# A nanobody against a DUF4296 protein from Pontibacter

A helical surface that mixes hydrophobic side chains with charged ones poses an awkward problem: a binder has to cover the greasy parts without stripping water from charges it cannot compensate. Here the surface belongs to a DUF4296 domain-containing protein from Pontibacter, and the binder is a nanobody of 119 residues. All structures and changes in binding described here are computed; none has been measured.

The target sequence, possibly one domain of the protein: MIPQPKMVRILADIHTVEALIEQHVSYPDTALMVFNKEQADILEKHGVKQEEFKATYDYYLNHIAEMDKLYEIVVDTLSVRESKEQAAQGIQPQEQDPAPAGPVPPTVN

The starting nanobody: EVQLVESGGGVVQPGRSLRLSCAASGFTIRYNYMSWVRQAPGKGLEWIGDITPLGALSYNPSLKSLVTISRDDSTNTLYLQMNSLRAEDTAIYYCAKSEFIDRRVPDLWGKGTLVTVSS

Backbone model:
């Protein structure tokens, strides 16, 4: 069984690649080939075999309350990654126009 | 019992729309890759599209403007909306479940529902 923190990182990586492939690869057969290679590379990067990942995912599929919690963390992780990516590119959709300056709470040491 | 049951097929006139349903039992479709595939008489399987656990949709480019896939997690049901049907859309329509690792390599199929578009 893969520990939850590593499972979150793996799933976040997989879904990140999934979204990138969908944005940039139009043909289904090519997209599938790229996705399969990228998924294998992600598992190898985390030191996890496909069988171990499948067994862990199947566990969560049979324990849906835990799967829901897992995917909440995955979605939060993806949201943080997207915000950091936009900030690094200078794109700030949430902060695109902080027009009115209100009182800023003091930073606590 | 783990199964997929398609419904909503039948005979329709050209130009009409049709919505197919795929009811899943024995597993939760939300966290699986779910797909629609069709087979016209005397032809091979043609992939229509799929939906990922996060709700991302992918479609066969030749069908993208004609079909919409959706999923209702509360009823554990997958849908295929088809518009502007033509005789060439006559086929048996299957829903399928794929393992997360082997996306688009189905490990569970429904029995299919026949759609006949009569000219």
């Amino acid at each position: 069984m893969i520990p939850q923190p590593k499972m979150v990182r793996i799933l976040a990586d997989i879904h990140t690649v999934e979204a990138l492939i969908e944005q940039h690869v139009s043909y289904p057969d090519t997209a599938l080939m790229v996705f399969n290679k990228e998924q294998a590379d992600i598992l190898e990067k985390h030191g996890v075999k496909q069988e171990e990942f499948k067994a862990t995912y199947d566990y969560y599929l049979n324990h849906i309350a835990e799967m829901d919690k897992l995917y909440e963390i995955v979605v939060d992780t993806l949201s943080v990654r997207e915000s950091k990516e936009q900030a690094a590119q200078g794109i700030q959709p949430q902060e695109q126009d902080p027009a009115p300056a209100g009182p800023v709470p003091p930073t606590v040491n | 019992e783990v199964q997929l049951v398609e419904s909503g097929g039948g005979v329709v006139q050209p130009g009409r729309s049709l919505r197919l349903s795929c009811a899943a039992s024995g597993f939760t479709i939300r966290y699986n890759y779910m797909s629609w595939v069709r087979q016209a008489p005397g032809k091979g399987l043609e992939w229509i599209g799929d939906i990922t656990p996060l709700g991302a949709l992918s479609y066969n480019p030749s069908l993208k403007s004609l079909v919409t896939i959706s999923r209702d997690d509360s009823t554990n049901t997958l849908y295929l909306q088809m518009n502007s049907l033509r005789a060439e859309d006559t086929a048996i329509y299957y829903c399928a479940k794929s393992e997360f690792i082997d996306r688009r390599v189905p490990d569970l199929w429904g029995k299919g529902t026949l759609v006949t578009v009569s000219s």

Numbering runs sequentially along each chain and follows no antibody scheme. Every edit is made in the binder, on the current lead, which at first is the starting design.

## The CDR loops and their polar partners

The first trial combines E99S and R104G in CDR3. Glu99 forms a salt bridge with target Lys54, while Arg104 hydrogen-bonds to the backbone of target Pro28 and lies against target Leu32. The pair is predicted to be neutral and is not kept. Ser99 finds no lasting partner and Gly104 only grazes Leu32, so the lost interactions seem to be worth little.

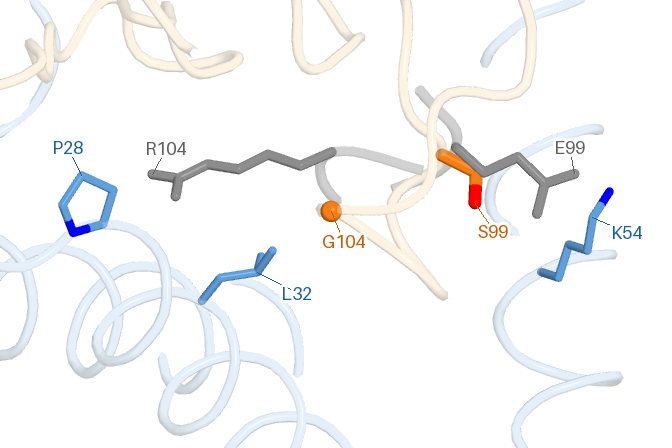
R104G and E99S beside target Pro28, Leu32 and Lys54, with old side chains in gray, new ones in orange and target residues in blue. The close-ups each come from a single predicted structure, whose polar contacts are dashed; the text goes by what most predictions agree on, which may be fewer bonds.

Y31I and Y33F replace two CDR1 tyrosines. Tyr31 rests on target Met67 and Tyr71, and hydrogen-bonds to target Asp68 and, through its backbone, target Tyr57. Tyr33 touches and hydrogen-bonds to target Glu18. Predicted binding is far weaker. The variant cannot be placed reliably on the target, so there are no contacts from which to apportion blame.

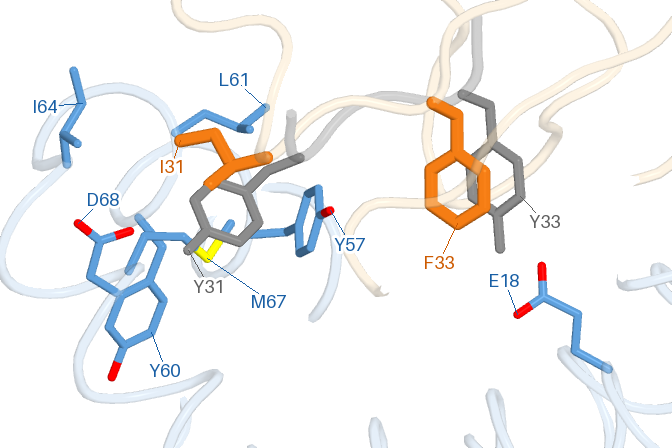
Y31I and Y33F among target residues including Glu18, Tyr57, Met67 and Asp68.

In CDR3, R103Q is paired with R104F. Arg103 forms a salt bridge with target Glu18 and lies along target Leu32 and Phe35; Arg104 meets target Pro28 and Leu32. The modelled interface deteriorates. Gln103 retains only Phe35, Phe104 only Leu32, and binder Ile101 loses its backbone hydrogen bond to target Gln39. Since Arg104 was removed earlier at no evident cost, position 103 is the likelier cause.

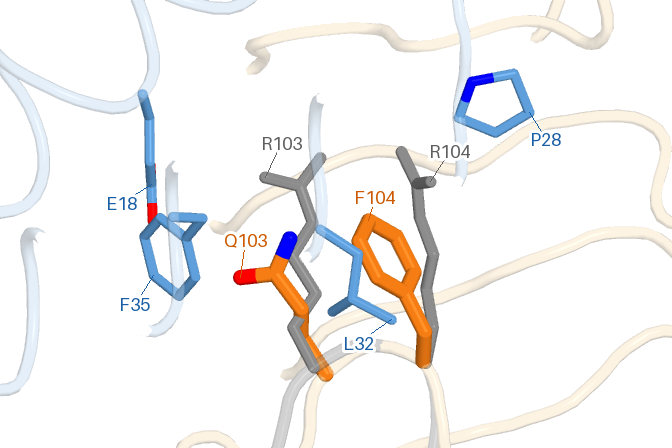
R103Q and R104F with target Glu18, Pro28, Leu32 and Phe35.

S58H enlarges a CDR2 serine that just brushes target Glu22. Predicted binding is essentially unchanged, and serine stays. The histidine leans on Glu22 and hydrogen-bonds to it, but that bond may only replace one the carboxylate already makes with water.

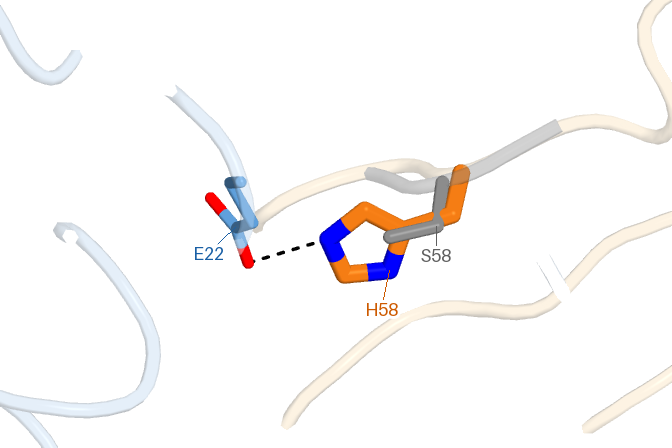
S58H next to target Glu22.

A56S and I101L come together. Ala56 has no steady contact, whereas Ile101 sits against target Gln50, Phe53 and Lys54, its backbone bonded to target Gln39. The result is a far better predicted binder and becomes the current lead. Ser56 still has no regular partner. Leu101 keeps the old contacts and adds packing with target Gln39 and Leu43, and binder Asp102 gains a salt bridge to Lys54. Leucine branches farther from the backbone and may fit better here, but this trial cannot separate the two edits.

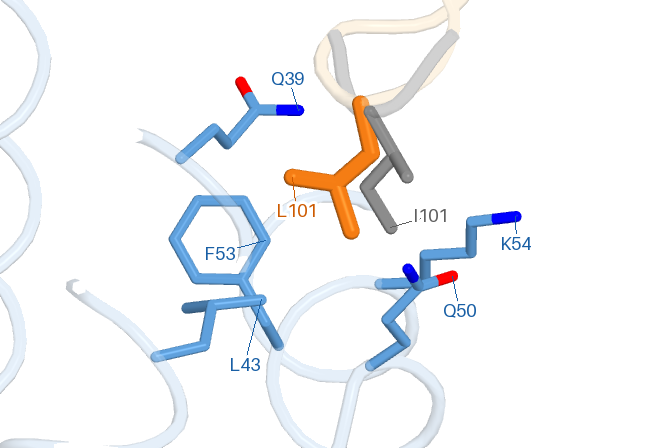
I101L amid target Gln39, Leu43, Gln50, Phe53 and Lys54.

T52S and Y59V both shrink CDR2 side chains. In the current lead, Thr52 touches and hydrogen-bonds to target Glu18, and Tyr59 skims target Pro28. The combination is computed to be favorable, and both edits are carried forward. Ser52 keeps the hydrogen bond without the packing, and Val59 makes no persistent contact. Less crowding beside the carboxylate might help, though the contacts do not really explain the gain.

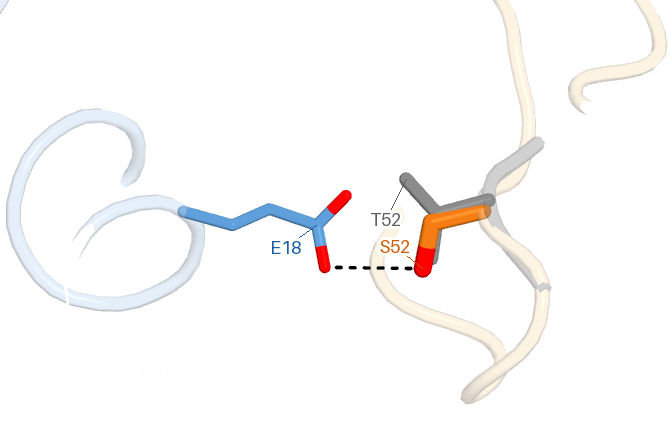
T52S beside target Glu18.

## Around target Glu18, Asp68 and Lys54

R103Y alone replaces the arginine that spans target Glu18, Leu32 and Phe35. It is predicted to be strongly deleterious. Tyr103 still covers Leu32 and Phe35, but the salt bridge goes, as does the backbone bond from binder Leu101 to target Gln39. Hydrophobic contact is apparently not enough, and a rigid ring may be a poor substitute for a long, flexible, charged chain.

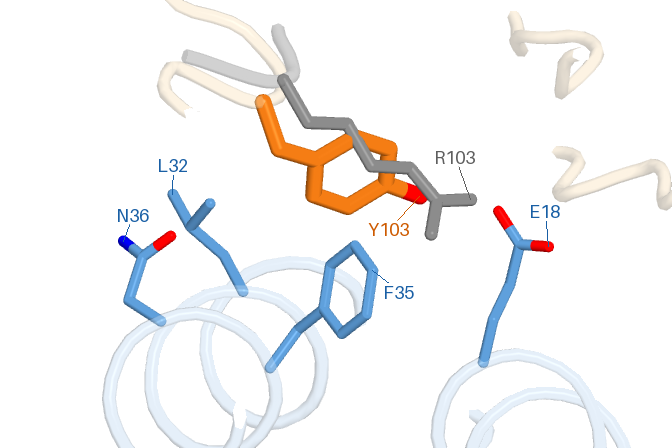
R103Y with target Glu18, Leu32, Phe35 and Asn36.

Y31V changes the tyrosine that meets target Tyr57, Met67, Asp68 and Tyr71. The modelled interface deteriorates sharply. Valine preserves the backbone bond to Tyr57 and the contact with Met67 but reaches neither Tyr71 nor Asp68. Binder Arg30 pairs with Asp68 instead, without making up the loss, which suggests that the site wants a long aromatic side chain with a polar tip.

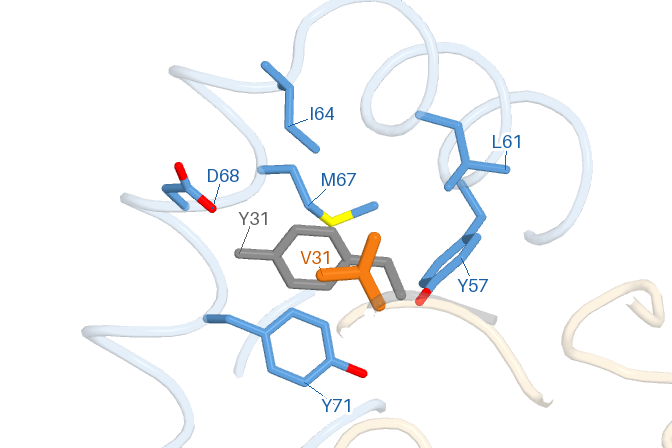
Y31V with target Tyr57, Leu61, Ile64, Met67, Asp68 and Tyr71.

Y33R and S52I alter two residues that hydrogen-bond to target Glu18. This variant is a poorer predicted binder. Arg33 makes a salt bridge with Glu18 and Ile52 presses against it, but the nanobody shifts. Binder Pro53, Phe100 and Leu101 lose touch with target His15, Phe53 and Leu43, respectively. The new charge pair and other added contacts probably do not repay the disturbed packing.

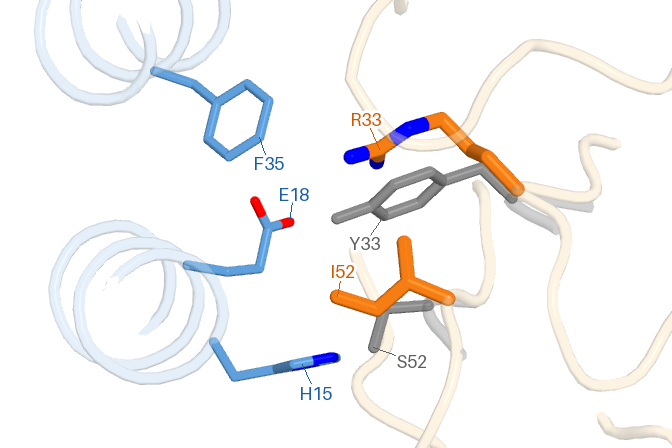
Y33R and S52I near target His15, Glu18 and Phe35.

D102N neutralizes the aspartate paired with target Lys54. The edit is computed to make little difference, so the current lead stands. Asn102 has no stable contact, and binder Leu101 also leaves Lys54. As in the first trial, a salt bridge to this lysine looks dispensable, perhaps because water serves it equally well.

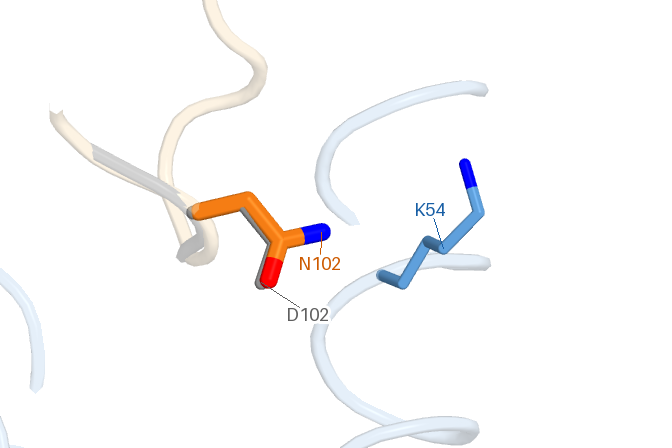
D102N beside target Lys54.

Y33W puts a larger ring in place of the tyrosine that touches and hydrogen-bonds to target Glu18. Predicted binding is stronger, and Trp33 joins the current lead. The indole lies against both Glu18 and target Phe35. The hydrogen bond disappears, along with the salt bridge from binder Arg103 to Glu18, so the broader packing seems to outweigh these polar interactions.

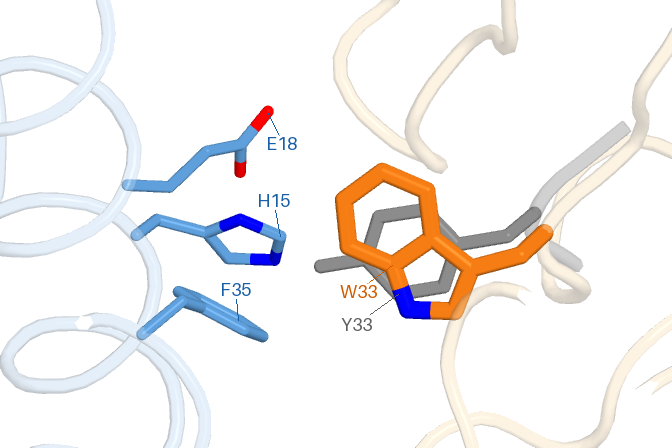
Y33W with target His15, Glu18 and Phe35.

## The patch at target Leu32 and Phe35

S52R and R103S exchange a serine and an arginine between loops. Ser52 hydrogen-bonds to target Glu18, and Arg103 now simply rests on target Leu32 and Phe35. The swap is computed to be highly unfavorable. Arg52 forms a salt bridge with Glu18, but Ser103 hardly reaches Leu32 and the binder moves, parting its Trp33 from Glu18 and its Pro53 from target His15. Both bulky replacements at position 52 accompany a shift, which hints at limited room there.

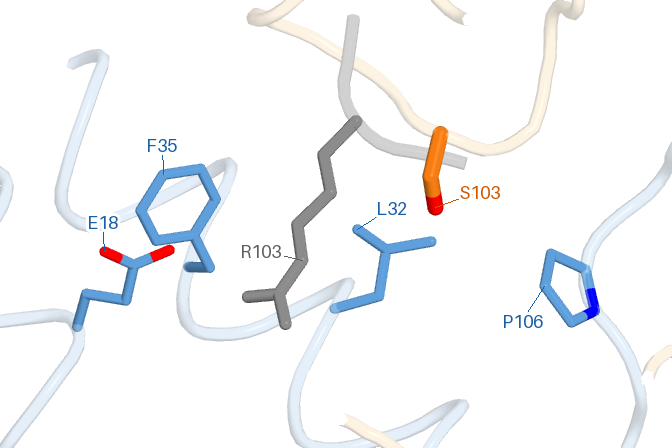
R103S with target Glu18, Leu32, Phe35 and Pro106.

S52T and R103P start from the same contacts, with target Glu18 and with target Leu32 and Phe35. Predicted binding is much weaker. Thr52 keeps the hydrogen bond and Pro103 touches both hydrophobic residues, so local contacts explain little. Farther off, binder Tyr31, Pro53 and Ser58 lose contacts that the current lead makes with target Ile64, His15 and Glu22. Proline may distort CDR3, though threonine could share the blame.

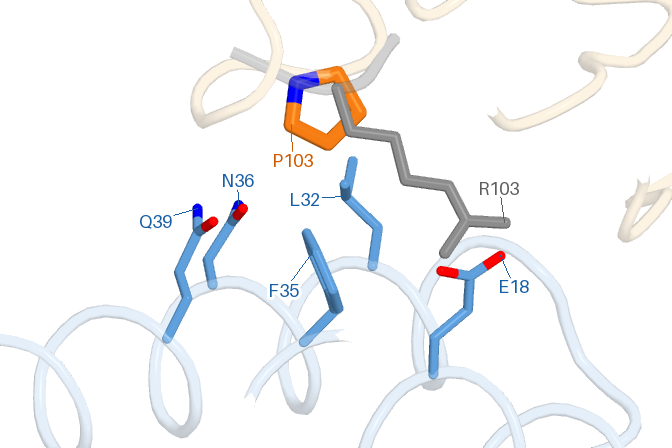
R103P with target Glu18, Leu32, Phe35, Asn36 and Gln39.

## The helical surface around target Phe53, Tyr57 and Tyr71

Y31H tries another aromatic ring where tyrosine contacts target Ile64, Met67 and Tyr71 and bonds to target Tyr57 and Asp68. It is predicted to be deleterious. Histidine holds the hydrogen bonds and Met67 but gives up Ile64 and Tyr71. The penalty is milder than valine's on the earlier lead, consistent with contributions from both the polar tip and the reach of the ring.

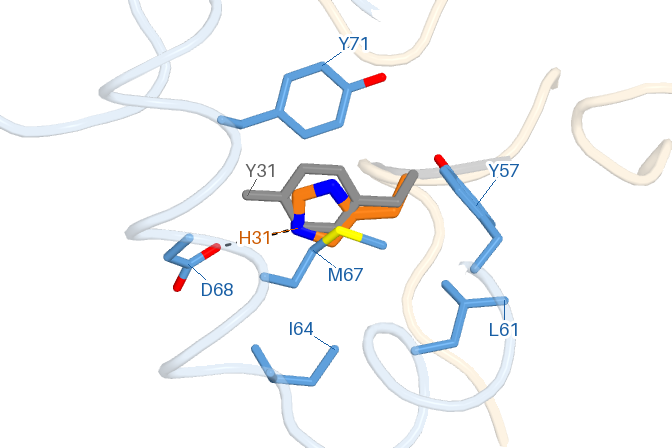
Y31H with target Tyr57, Leu61, Ile64, Met67, Asp68 and Tyr71.

L101I restores the starting residue where leucine touches target Gln39, Leu43, Gln50, Phe53 and Lys54. The modelled interface is about as good as before, and leucine is retained. Isoleucine keeps only the backbone bond to Gln39 and the packing on Phe53, while binder Glu99 takes over Lys54 from Asp102. Leucine's extra contacts thus count for little in this background, a warning against crediting it alone with the large gain from A56S and I101L.

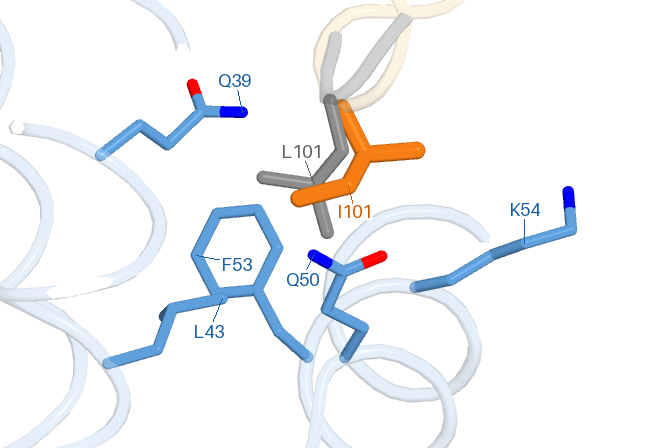
L101I amid target Gln39, Leu43, Gln50, Phe53 and Lys54.

T28L and E99Q change a threonine lying on target Ile64 and a glutamate that now only grazes target Lys54. Together they are predicted to be neutral and are not adopted. Leu28 and Gln99 make much the same contacts as their predecessors, although binder Tyr31 leaves Ile64 and Ser52 loses its bond to target Glu18. Both edited positions appear tolerant.

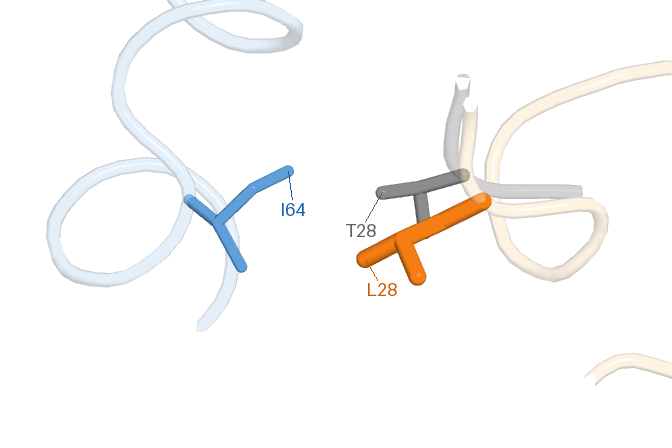
T28L beside target Ile64.

P53Q is combined with R103L. Pro53 sits against target His15 and Tyr71, and Arg103 against target Leu32 and Phe35. The variant is a far poorer predicted binder. Gln53 keeps proline's partners and adds a hydrogen bond to target Tyr57, but Leu103 makes only glancing contact with target Leu32 and Asn36, and binder Leu101 loses its backbone bond to target Gln39. Losing arginine could suffice, given R103Y, so the effect of glutamine is unresolved.

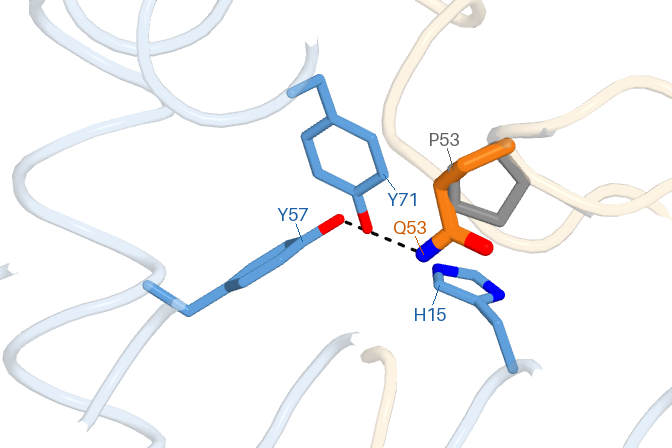
P53Q with target His15, Tyr57 and Tyr71.

P53I and L101I change that same proline on target His15 and Tyr71, and the leucine beside target Leu43 and Phe53. The modelled interface deteriorates greatly. Ile53 holds Tyr71 but loses His15, while Ile101 keeps target Gln50, Phe53 and its backbone bond to Gln39. Because L101I alone is neutral on this lead, P53I is the probable cause. The compact proline ring may both fit against His15 and hold CDR2 in shape.

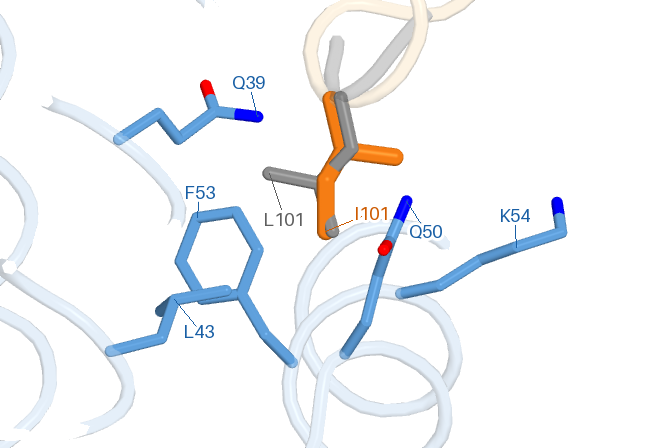
L101I with target Gln39, Leu43, Gln50, Phe53 and Lys54.

## The interface as a whole

The best design of the series carries Y33W, T52S, A56S, Y59V and I101L. It is a far better predicted binder than the start, and its interface is modelled with confidence.

Its sequence: EVQLVESGGGVVQPGRSLRLSCAASGFTIRYNWMSWVRQAPGKGLEWIGDISPLGSLSVNPSLKSLVTISRDDSTNTLYLQMNSLRAEDTAIYYCAKSEFLDRRVPDLWGKGTLVTVSS

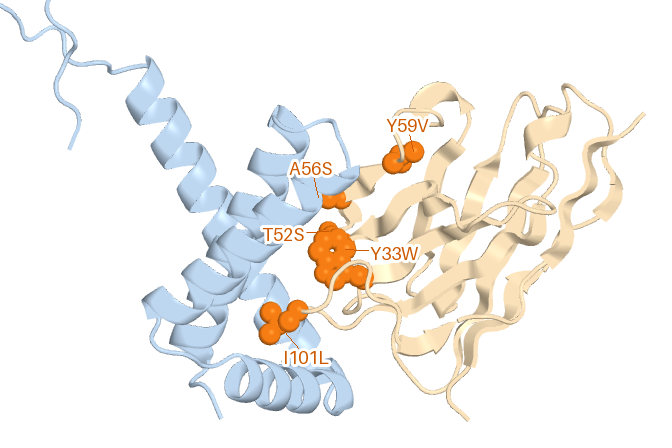
The whole final complex, with the target in pale blue, the binder in pale orange and side chains that differ from the start as orange spheres.

The predictions favor large aromatics in CDR1: tyrosine at 31, covering target Ile64, Met67 and Tyr71 while bonding to Asp68, and tryptophan at 33, across target Glu18 and Phe35. In CDR2 they favor a small hydrogen-bonding residue at 52 and proline at 53, though neither position was edited alone. In CDR3, Phe100 lies among target Leu11, Ile14, His15, Phe53 and Tyr57 and looks central, but it was never varied. Binder position 101 accepts leucine or isoleucine, with its backbone bonded to target Gln39. At binder position 103 the preference is for arginine: every variant lacking it fares worse, even once its salt bridge is gone, for reasons the contacts only partly reveal.

Binder positions 28, 58, 99 and 102 tolerate the substitutions tried, and salt bridges to target Lys54 seem to add little. The predictions argue against shrinking Tyr31, replacing Arg103 or Pro53, and pairing a new charge with target Glu18 at the expense of the surrounding packing.